Interviewer: The target is the UPF0102 protein E6K72_04735 from unclassified Candidatus Eisenbacteria: MLPSASAGPAPSKGTLMGTGNVRGARGESLAAAWLELAGCAVIGRNVRLGGVEVDLLAREGETRVVVEVKLRGRSDYGGAALAVDHAKRGRLVRAAHALEQSGVPAVRIDVIAIETEADGLTLRHYRNAVTE

The starting minibinder has 66 residues: MSALERLIDALEEFLIEFYGEKQKGEPFVTIAIRNSDDPNADLEVTVTLSNAPDYVRENYEELQRR

A model of the two together, with the target as the first chain:
Amino acid sequence: MLPSASAGPAPSKGTLMGTGNVRGARGESLAAAWLELAGCAVIGRNVRLGGVEVDLLAREGETRVVVEVKLRGRSDYGGAALAVDHAKRGRLVRAAHALEQSGVPAVRIDVIAIETEADGLTLRHYRNAVTE
Amino acid sequence: MSALERLIDALEEFLIEFYGEKQKGEPFVTIAIRNSDDPNADLEVTVTLSNAPDYVRENYEELQRR
Repeated sequence: MLPSASAGPAPSKGTLMGTGNVRGARGESLAAAWLELAGCAVIGRNVRLGGVEVDLLAREGETRVVVEVKLRGRSDYGGAALAVDHAKRGRLVRAAHALEQSGVPAVRIDVIAIETEADGLTLRHYRNAVTE
Repeated sequence: MSALERLIDALEEFLIEFYGEKQKGEPFVTIAIRNSDDPNADLEVTVTLSNAPDYVRENYEELQRR
């Protein structure tokens, strides 16, 4: 069950905080797979844009989508998208702006919130969750 | 591989990380995709572990204590 010889993936490189652990990486992978099912093409993970690292970068039609993935345990209400703190919000806006400056015609910022409980999880996709 | 099959694969890896490796035949996993009751969200995916043995809960609770 917990084989030390497992070829399981290492935590993501380049992340500074919780996104560098295996749980964060699993959350990002689940969010990416959901985006693909929902009709987005995931084109980058842990991408630096305008000096900011964003969790996922996707494309939906001609729109480039900056995606923040929030992973929360029990007790968090669905306000995870609304709880993106002010400093993080500013960084996400800066990343979106860098894409606009590079000539991308339409950019938006989404949040995918994954909430776990003892008997399951809920994933919610908040489109256009952060605006200037 | 289809987008749905890729979602199921990613979900399996997530479930192993958070709830432990499943034993043969348990638990049942139910996936529901529905309109969210949060007006700010589009669709939501709810995954439920039915008939989960005690080790599933214990694994989850241990991870939360860290």

Where do they meet?

Designer: The binder's first helix lies against a helical stretch of the target from V22 to L37. Its second strand runs beside target G120 to Y126, and its second helix approaches target T116. All structures and binding outcomes here are computed predictions, not measurements.

Interviewer: Each step modifies the parent sequence, the best binder so far. What does I33R do to a strand residue touching target W34?

Designer: Predicted binding is far weaker, with no reliable placement of the binder. A charged side chain probably suits this aromatic surface poorly.

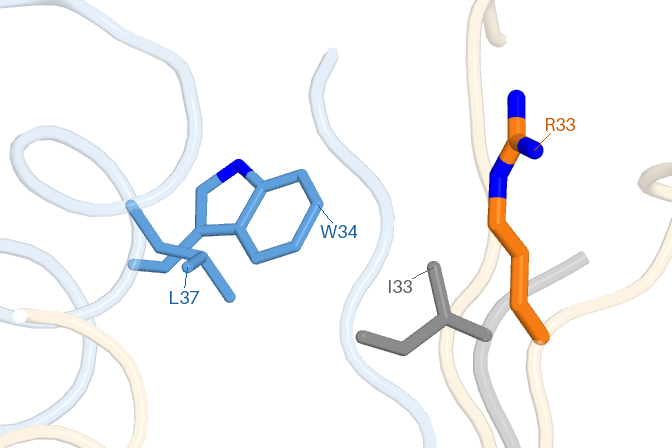
I33R beside target W34 and L37, with the old side chain gray, the new one orange and target residues blue. In every panel, a dashed line is a polar contact in that particular model; the description keeps to bonds found in a majority of the models.

Interviewer: And A3K with E21I? Helical A3 touches target L37, while E21, in a loop, has no lasting partner.

Designer: The pair comes out ahead in the prediction and becomes the parent sequence. K3 still touches L37 and I21 finds no steady partner, so the contacts don't explain the gain.

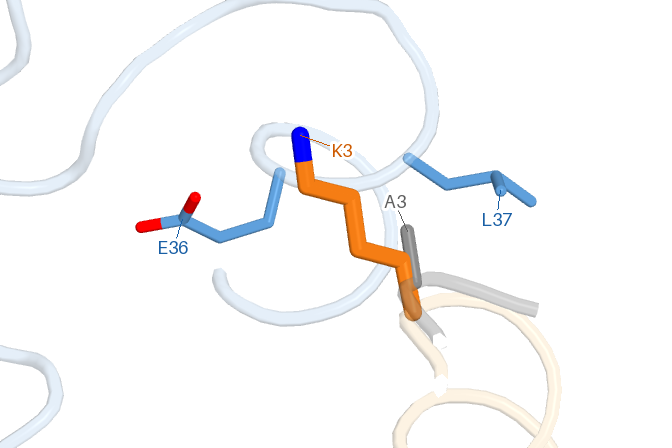
A3K near target E36 and L37.

Interviewer: L7, in the first helix, rests against target A33 and W34. What about L7D?

Designer: It is expected to hurt badly, and no convincing complex forms. Burying a carboxylate against nonpolar side chains is probably too costly.

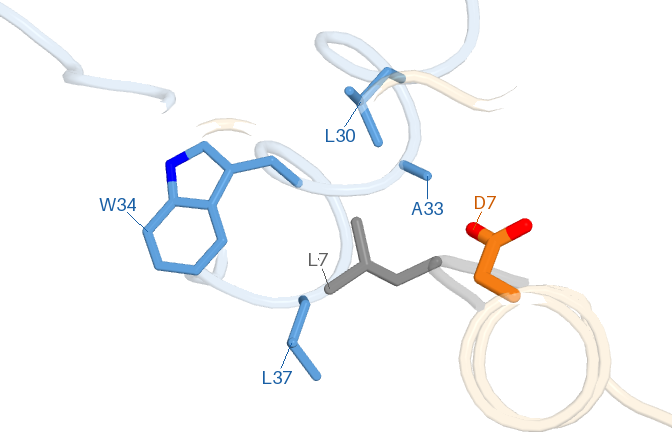
L7D laid onto the parent's pose, with target L30, A33, W34 and L37.

Interviewer: Next come L15F and Y60E, one in each helix. L15 grazes target L121; Y60 covers target T116 through A118 and hydrogen-bonds to T116.

Designer: This variant is much less likely to bind, by the model, and its placement is uncertain. Losing the tyrosine ring or crowding position 15 could be responsible.

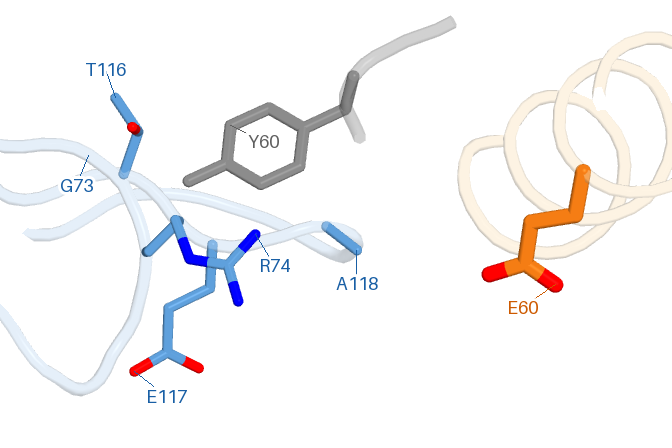
Y60E laid onto the parent's pose, with target G73, R74 and T116 through A118.

Interviewer: Y19, in the first helix, hydrogen-bonds to the backbone of target E117 and G120. How does Y19Q fare?

Designer: It is a far poorer predicted binder, without a dependable pose. Glutamine can form hydrogen bonds, but probably lacks the reach and rigidity needed here.

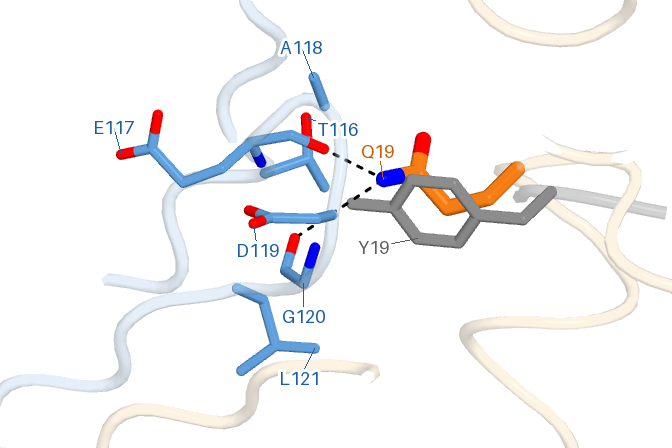
Y19Q beside target T116 through L121.

Interviewer: What about E44W with L49F, in the second strand? E44 touches target T122 and forms a salt bridge with R124; L49 touches target D119 and bonds to its backbone.

Designer: Predicted binding is stronger, and both substitutions enter the parent sequence. W44 keeps both neighbours without the salt bridge. F49 keeps the backbone bond and also reaches target G120. That broader packing may help, though this step cannot divide the credit.

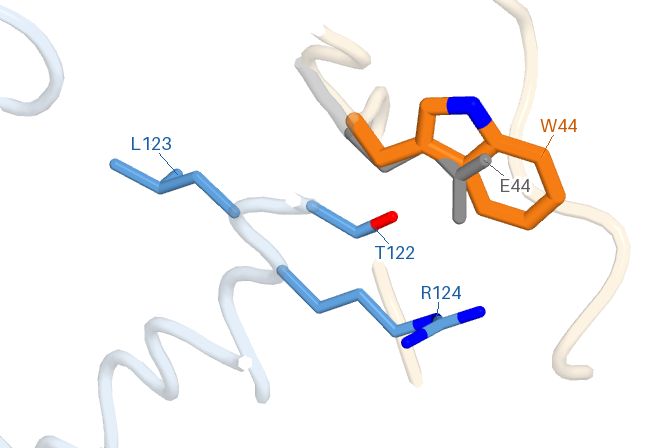
E44W with target T122, L123 and R124.

Interviewer: Loop residue A41 leans on target Y126. What does A41V do?

Designer: The prediction is essentially unchanged, so alanine stays. Valine makes no steady contact, suggesting this one matters little.

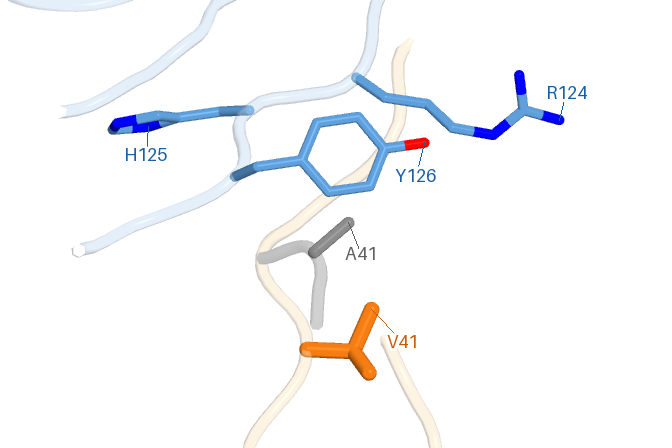
A41V near target R124, H125 and Y126.

Interviewer: And V47T with R66S? Strand residue V47 packs against target L121 and pairs with its backbone; terminal R66 skims target L16.

Designer: They come out behind in the prediction. T47 adds a hydrogen bond to the L121 backbone but loses the packing, and binder Y60 loses a bond to target T116. Nonpolar contact may be worth more here, although R66S could contribute.

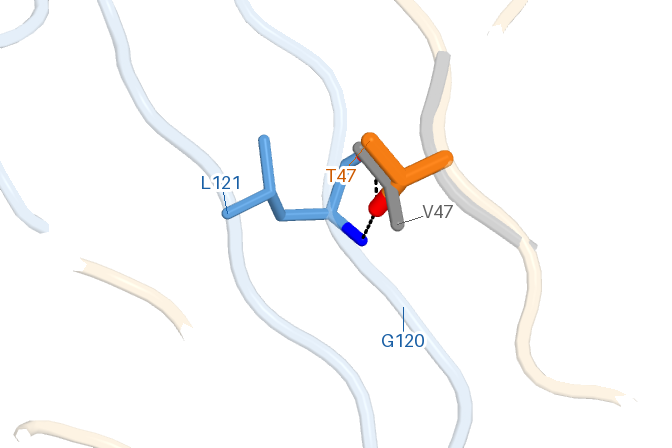
V47T beside target G120 and L121.

Interviewer: Take L11H with V45N. Helical L11 touches target L30, while V45 touches target W34 and pairs with the L123 backbone.

Designer: Predicted binding is much weaker. The binder shifts, so N45 pairs with target H125 and binder V47 with target L123. Polar replacements at these nonpolar positions may let the strand slip out of register.

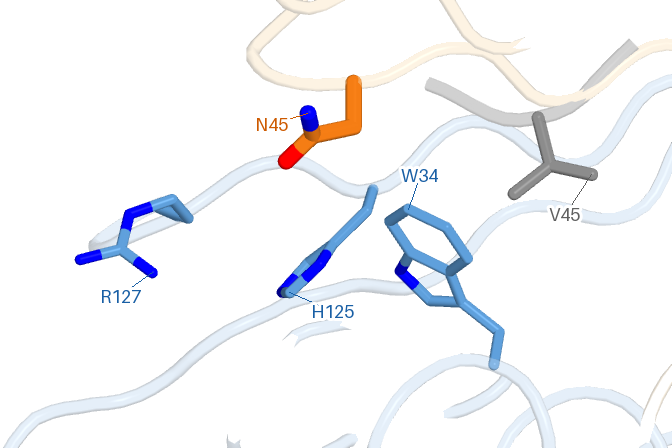
V45N with target W34, H125 and R127, the old binder laid onto the new pose.

Interviewer: What about Y60G and L63Q in the second helix? Y60 lies over target T116 through A118, bonding to T116 and the R74 backbone. L63 brushes target R23.

Designer: Together they are expected to hurt greatly. Neither new residue holds a target contact. Removing the ring and hydroxyl seems the likelier cause, but it isn't isolated.

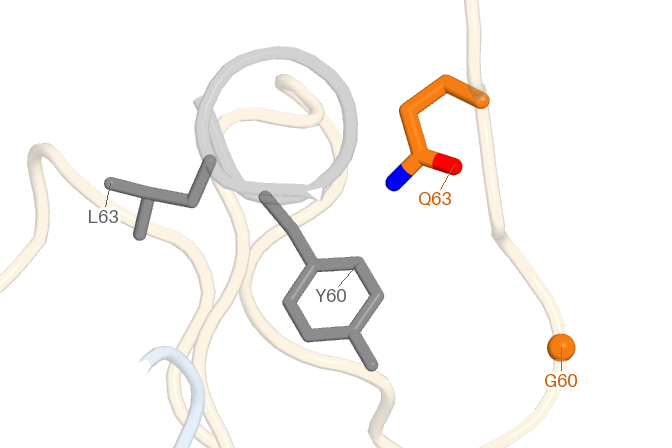
Y60G and L63Q, the old binder laid onto the new pose.

Interviewer: And V45I with E62M? V45 sits against target W34, while helical E62 has no regular partner.

Designer: The model rates them about level with the parent sequence, which stays. I45 retains W34 and the backbone pairing and adds packing against target L123, while binder Y60 loses a bond to target T116. A slightly larger nonpolar side chain appears tolerated.

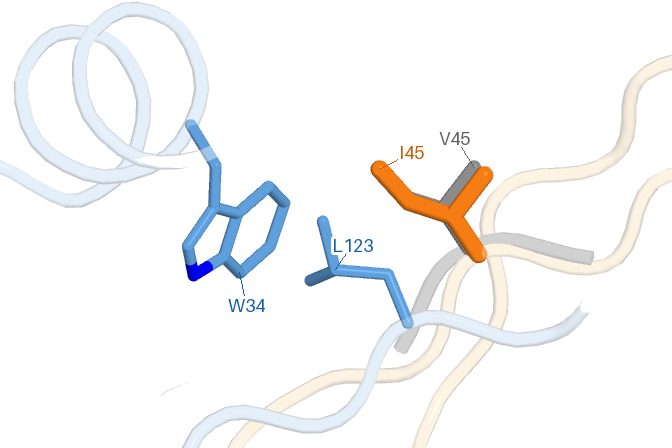
V45I with target W34 and L123.

Interviewer: What happens with K3A and A41V, at positions touching target L37 and Y126 respectively?

Designer: Predicted binding hardly moves, and neither is kept. A3 still touches L37, and V41 meets target R124 and Y126. Since A41V alone is neutral, lysine seems dispensable, which points tentatively to E21I for the earlier gain.

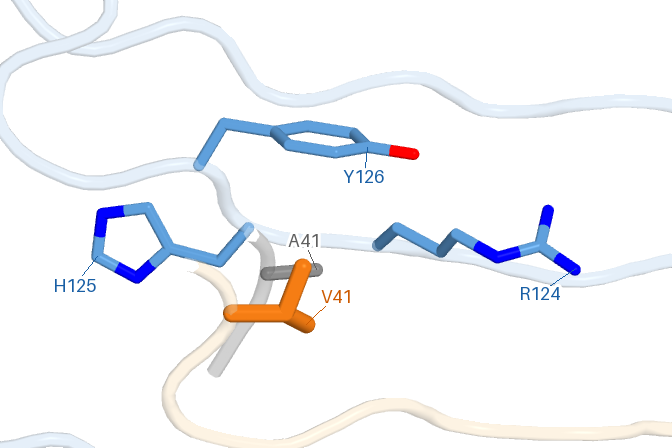
A41V beside target R124, H125 and Y126.

Interviewer: Now F14Y with R66L. Helical F14 nestles among target R26, G27, L30, L71, I114, T116 and L121; R66 just reaches target L16.

Designer: That is a poorer predicted binder. Y14 loses L71 and T116, binder F18 also loses L71, and L66 has no stable partner. The largely nonpolar pocket may accommodate a hydroxyl badly, though R66L could share the blame.

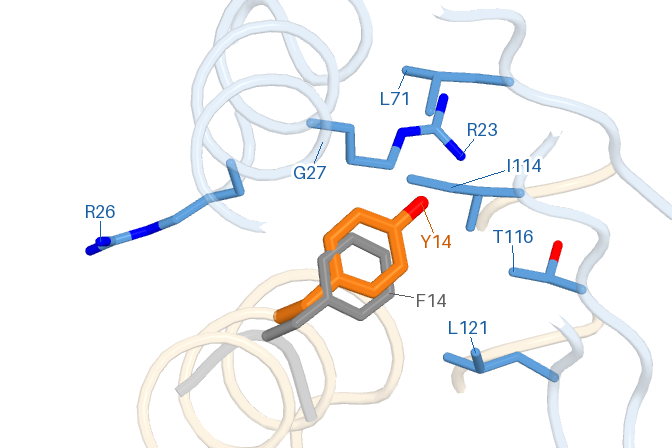
F14Y among target R23, R26, G27, L71, I114, T116 and L121.

Interviewer: And F49R with Y60K? F49 lies against target D119 and G120, and Y60 against T116 through A118.

Designer: They fall far behind in the prediction. The binder shifts and neither new residue stays in contact. Flexible, charged chains probably cannot replace flat rings around this turn of the target.

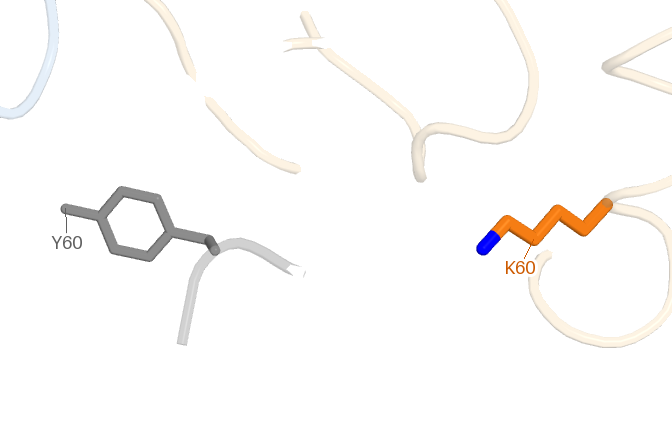
Y60K, the old binder laid onto the new pose.

Interviewer: What about W44E with Q64K? W44 covers target T122 and R124, and helical Q64 lightly touches target G73, R74 and S75.

Designer: The variant is less likely to bind, by the model. E44 regains its salt bridge with R124, while K64 has no lasting contact. Those changes offer no clear explanation.

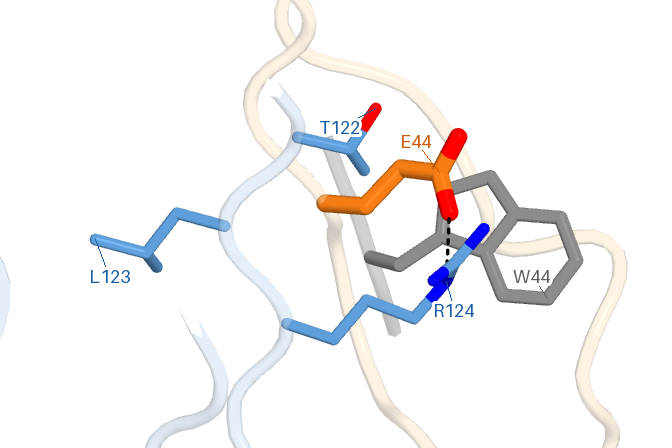
W44E with target T122, L123 and R124.

Interviewer: Consider D38L with V45S. Loop residue D38 grazes target Y126, and V45 rests on target W34.

Designer: Predicted binding is far weaker. L38 settles against Y126, while S45 keeps its backbone bond but loses W34. Alongside the asparagine and isoleucine variants, this suggests position 45 needs nonpolar bulk, though each carries a second substitution.

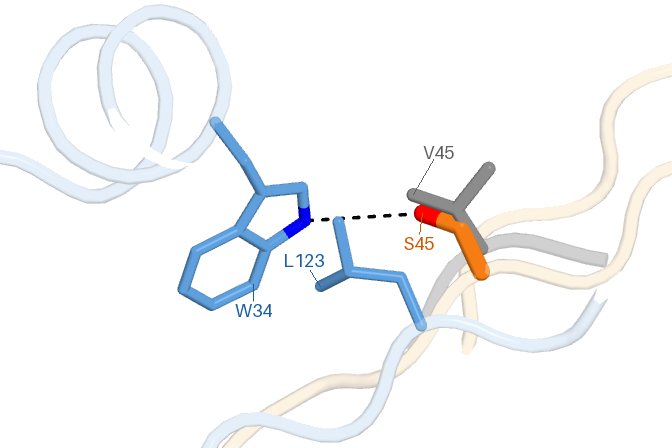
V45S with target W34 and L123.

Interviewer: And Y19G with R66Y? Y19 bonds to the backbone of target E117 and G120, and R66 skims target L16.

Designer: This is a much poorer predicted binder. Y66 reaches target R23, but G19 holds nothing, and binder Y60 loses its bonds to target T116. As with Y19Q, the missing tyrosine is the likely cause.

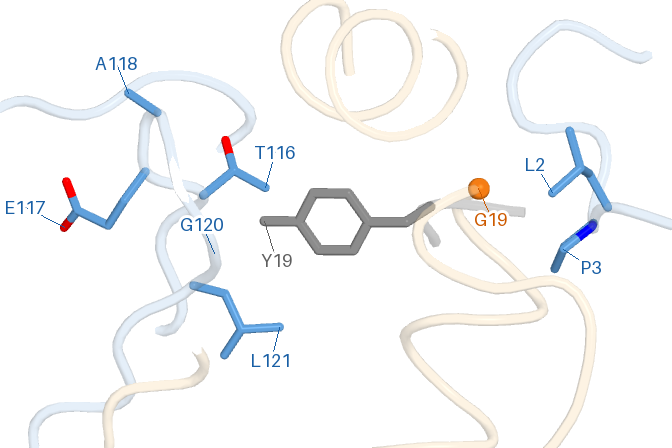
Y19G with target residues including T116, E117, A118, G120 and L121.

Interviewer: What does W44E do alone, where tryptophan lies across target T122 and R124?

Designer: It is expected to help, and joins the parent sequence. E44 keeps both contacts and restores the salt bridge, and binder S36 gains a hydrogen bond to R124. Charge pairing probably suits this arginine better than bulk does. By comparison, Q64K appears responsible for the earlier setback with W44E, and L49F for the gain alongside E44W.

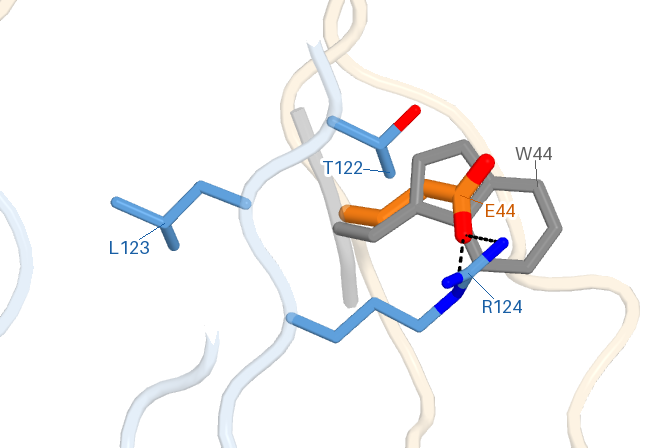
W44E beside target T122, L123 and R124.

Interviewer: Which design is best overall?

Designer: That one, which differs from the start by A3K, E21I and L49F. Its predicted binding is far stronger than the start's, with a confidently modelled interface: MSKLERLIDALEEFLIEFYGIKQKGEPFVTIAIRNSDDPNADLEVTVTFSNAPDYVRENYEELQRR

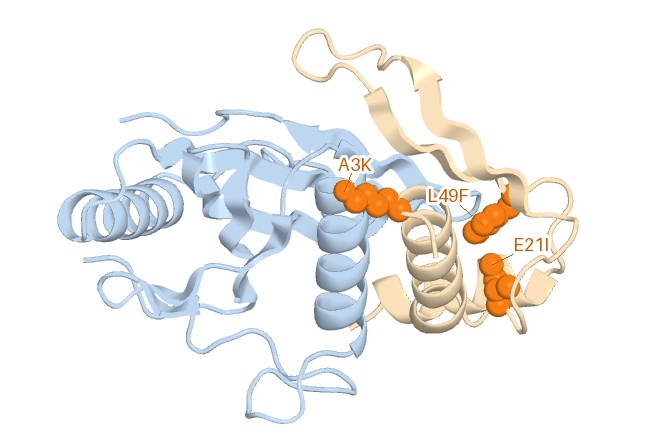
The final complex, with the target pale blue, the binder pale orange and side chains differing from the start as orange spheres.

Interviewer: What does this target want from a binder?

Designer: The predictions favor a nonpolar face against target L30, A33 and W34. Binder L7 and nearby I33 should avoid charge, and L11 is probably best left nonpolar. Phenylalanine at binder position 14 appears to suit the pocket beside target L71.

Along the binder strand, they favor backbone pairing supported by nonpolar side chains: valine or isoleucine at 45 and valine at 47. Glutamate at 44 complements target R124.

Around the target's turn from T116 to G120, they favor aromatic rings: phenylalanine at binder position 49 and hydrogen-bonding tyrosines at 19 and 60, though the evidence for 60 comes only from paired substitutions. Binder positions 3 and 41 look tolerant. The predictions argue against removing those rings, making positions 45 or 47 polar, or placing lysine at 64.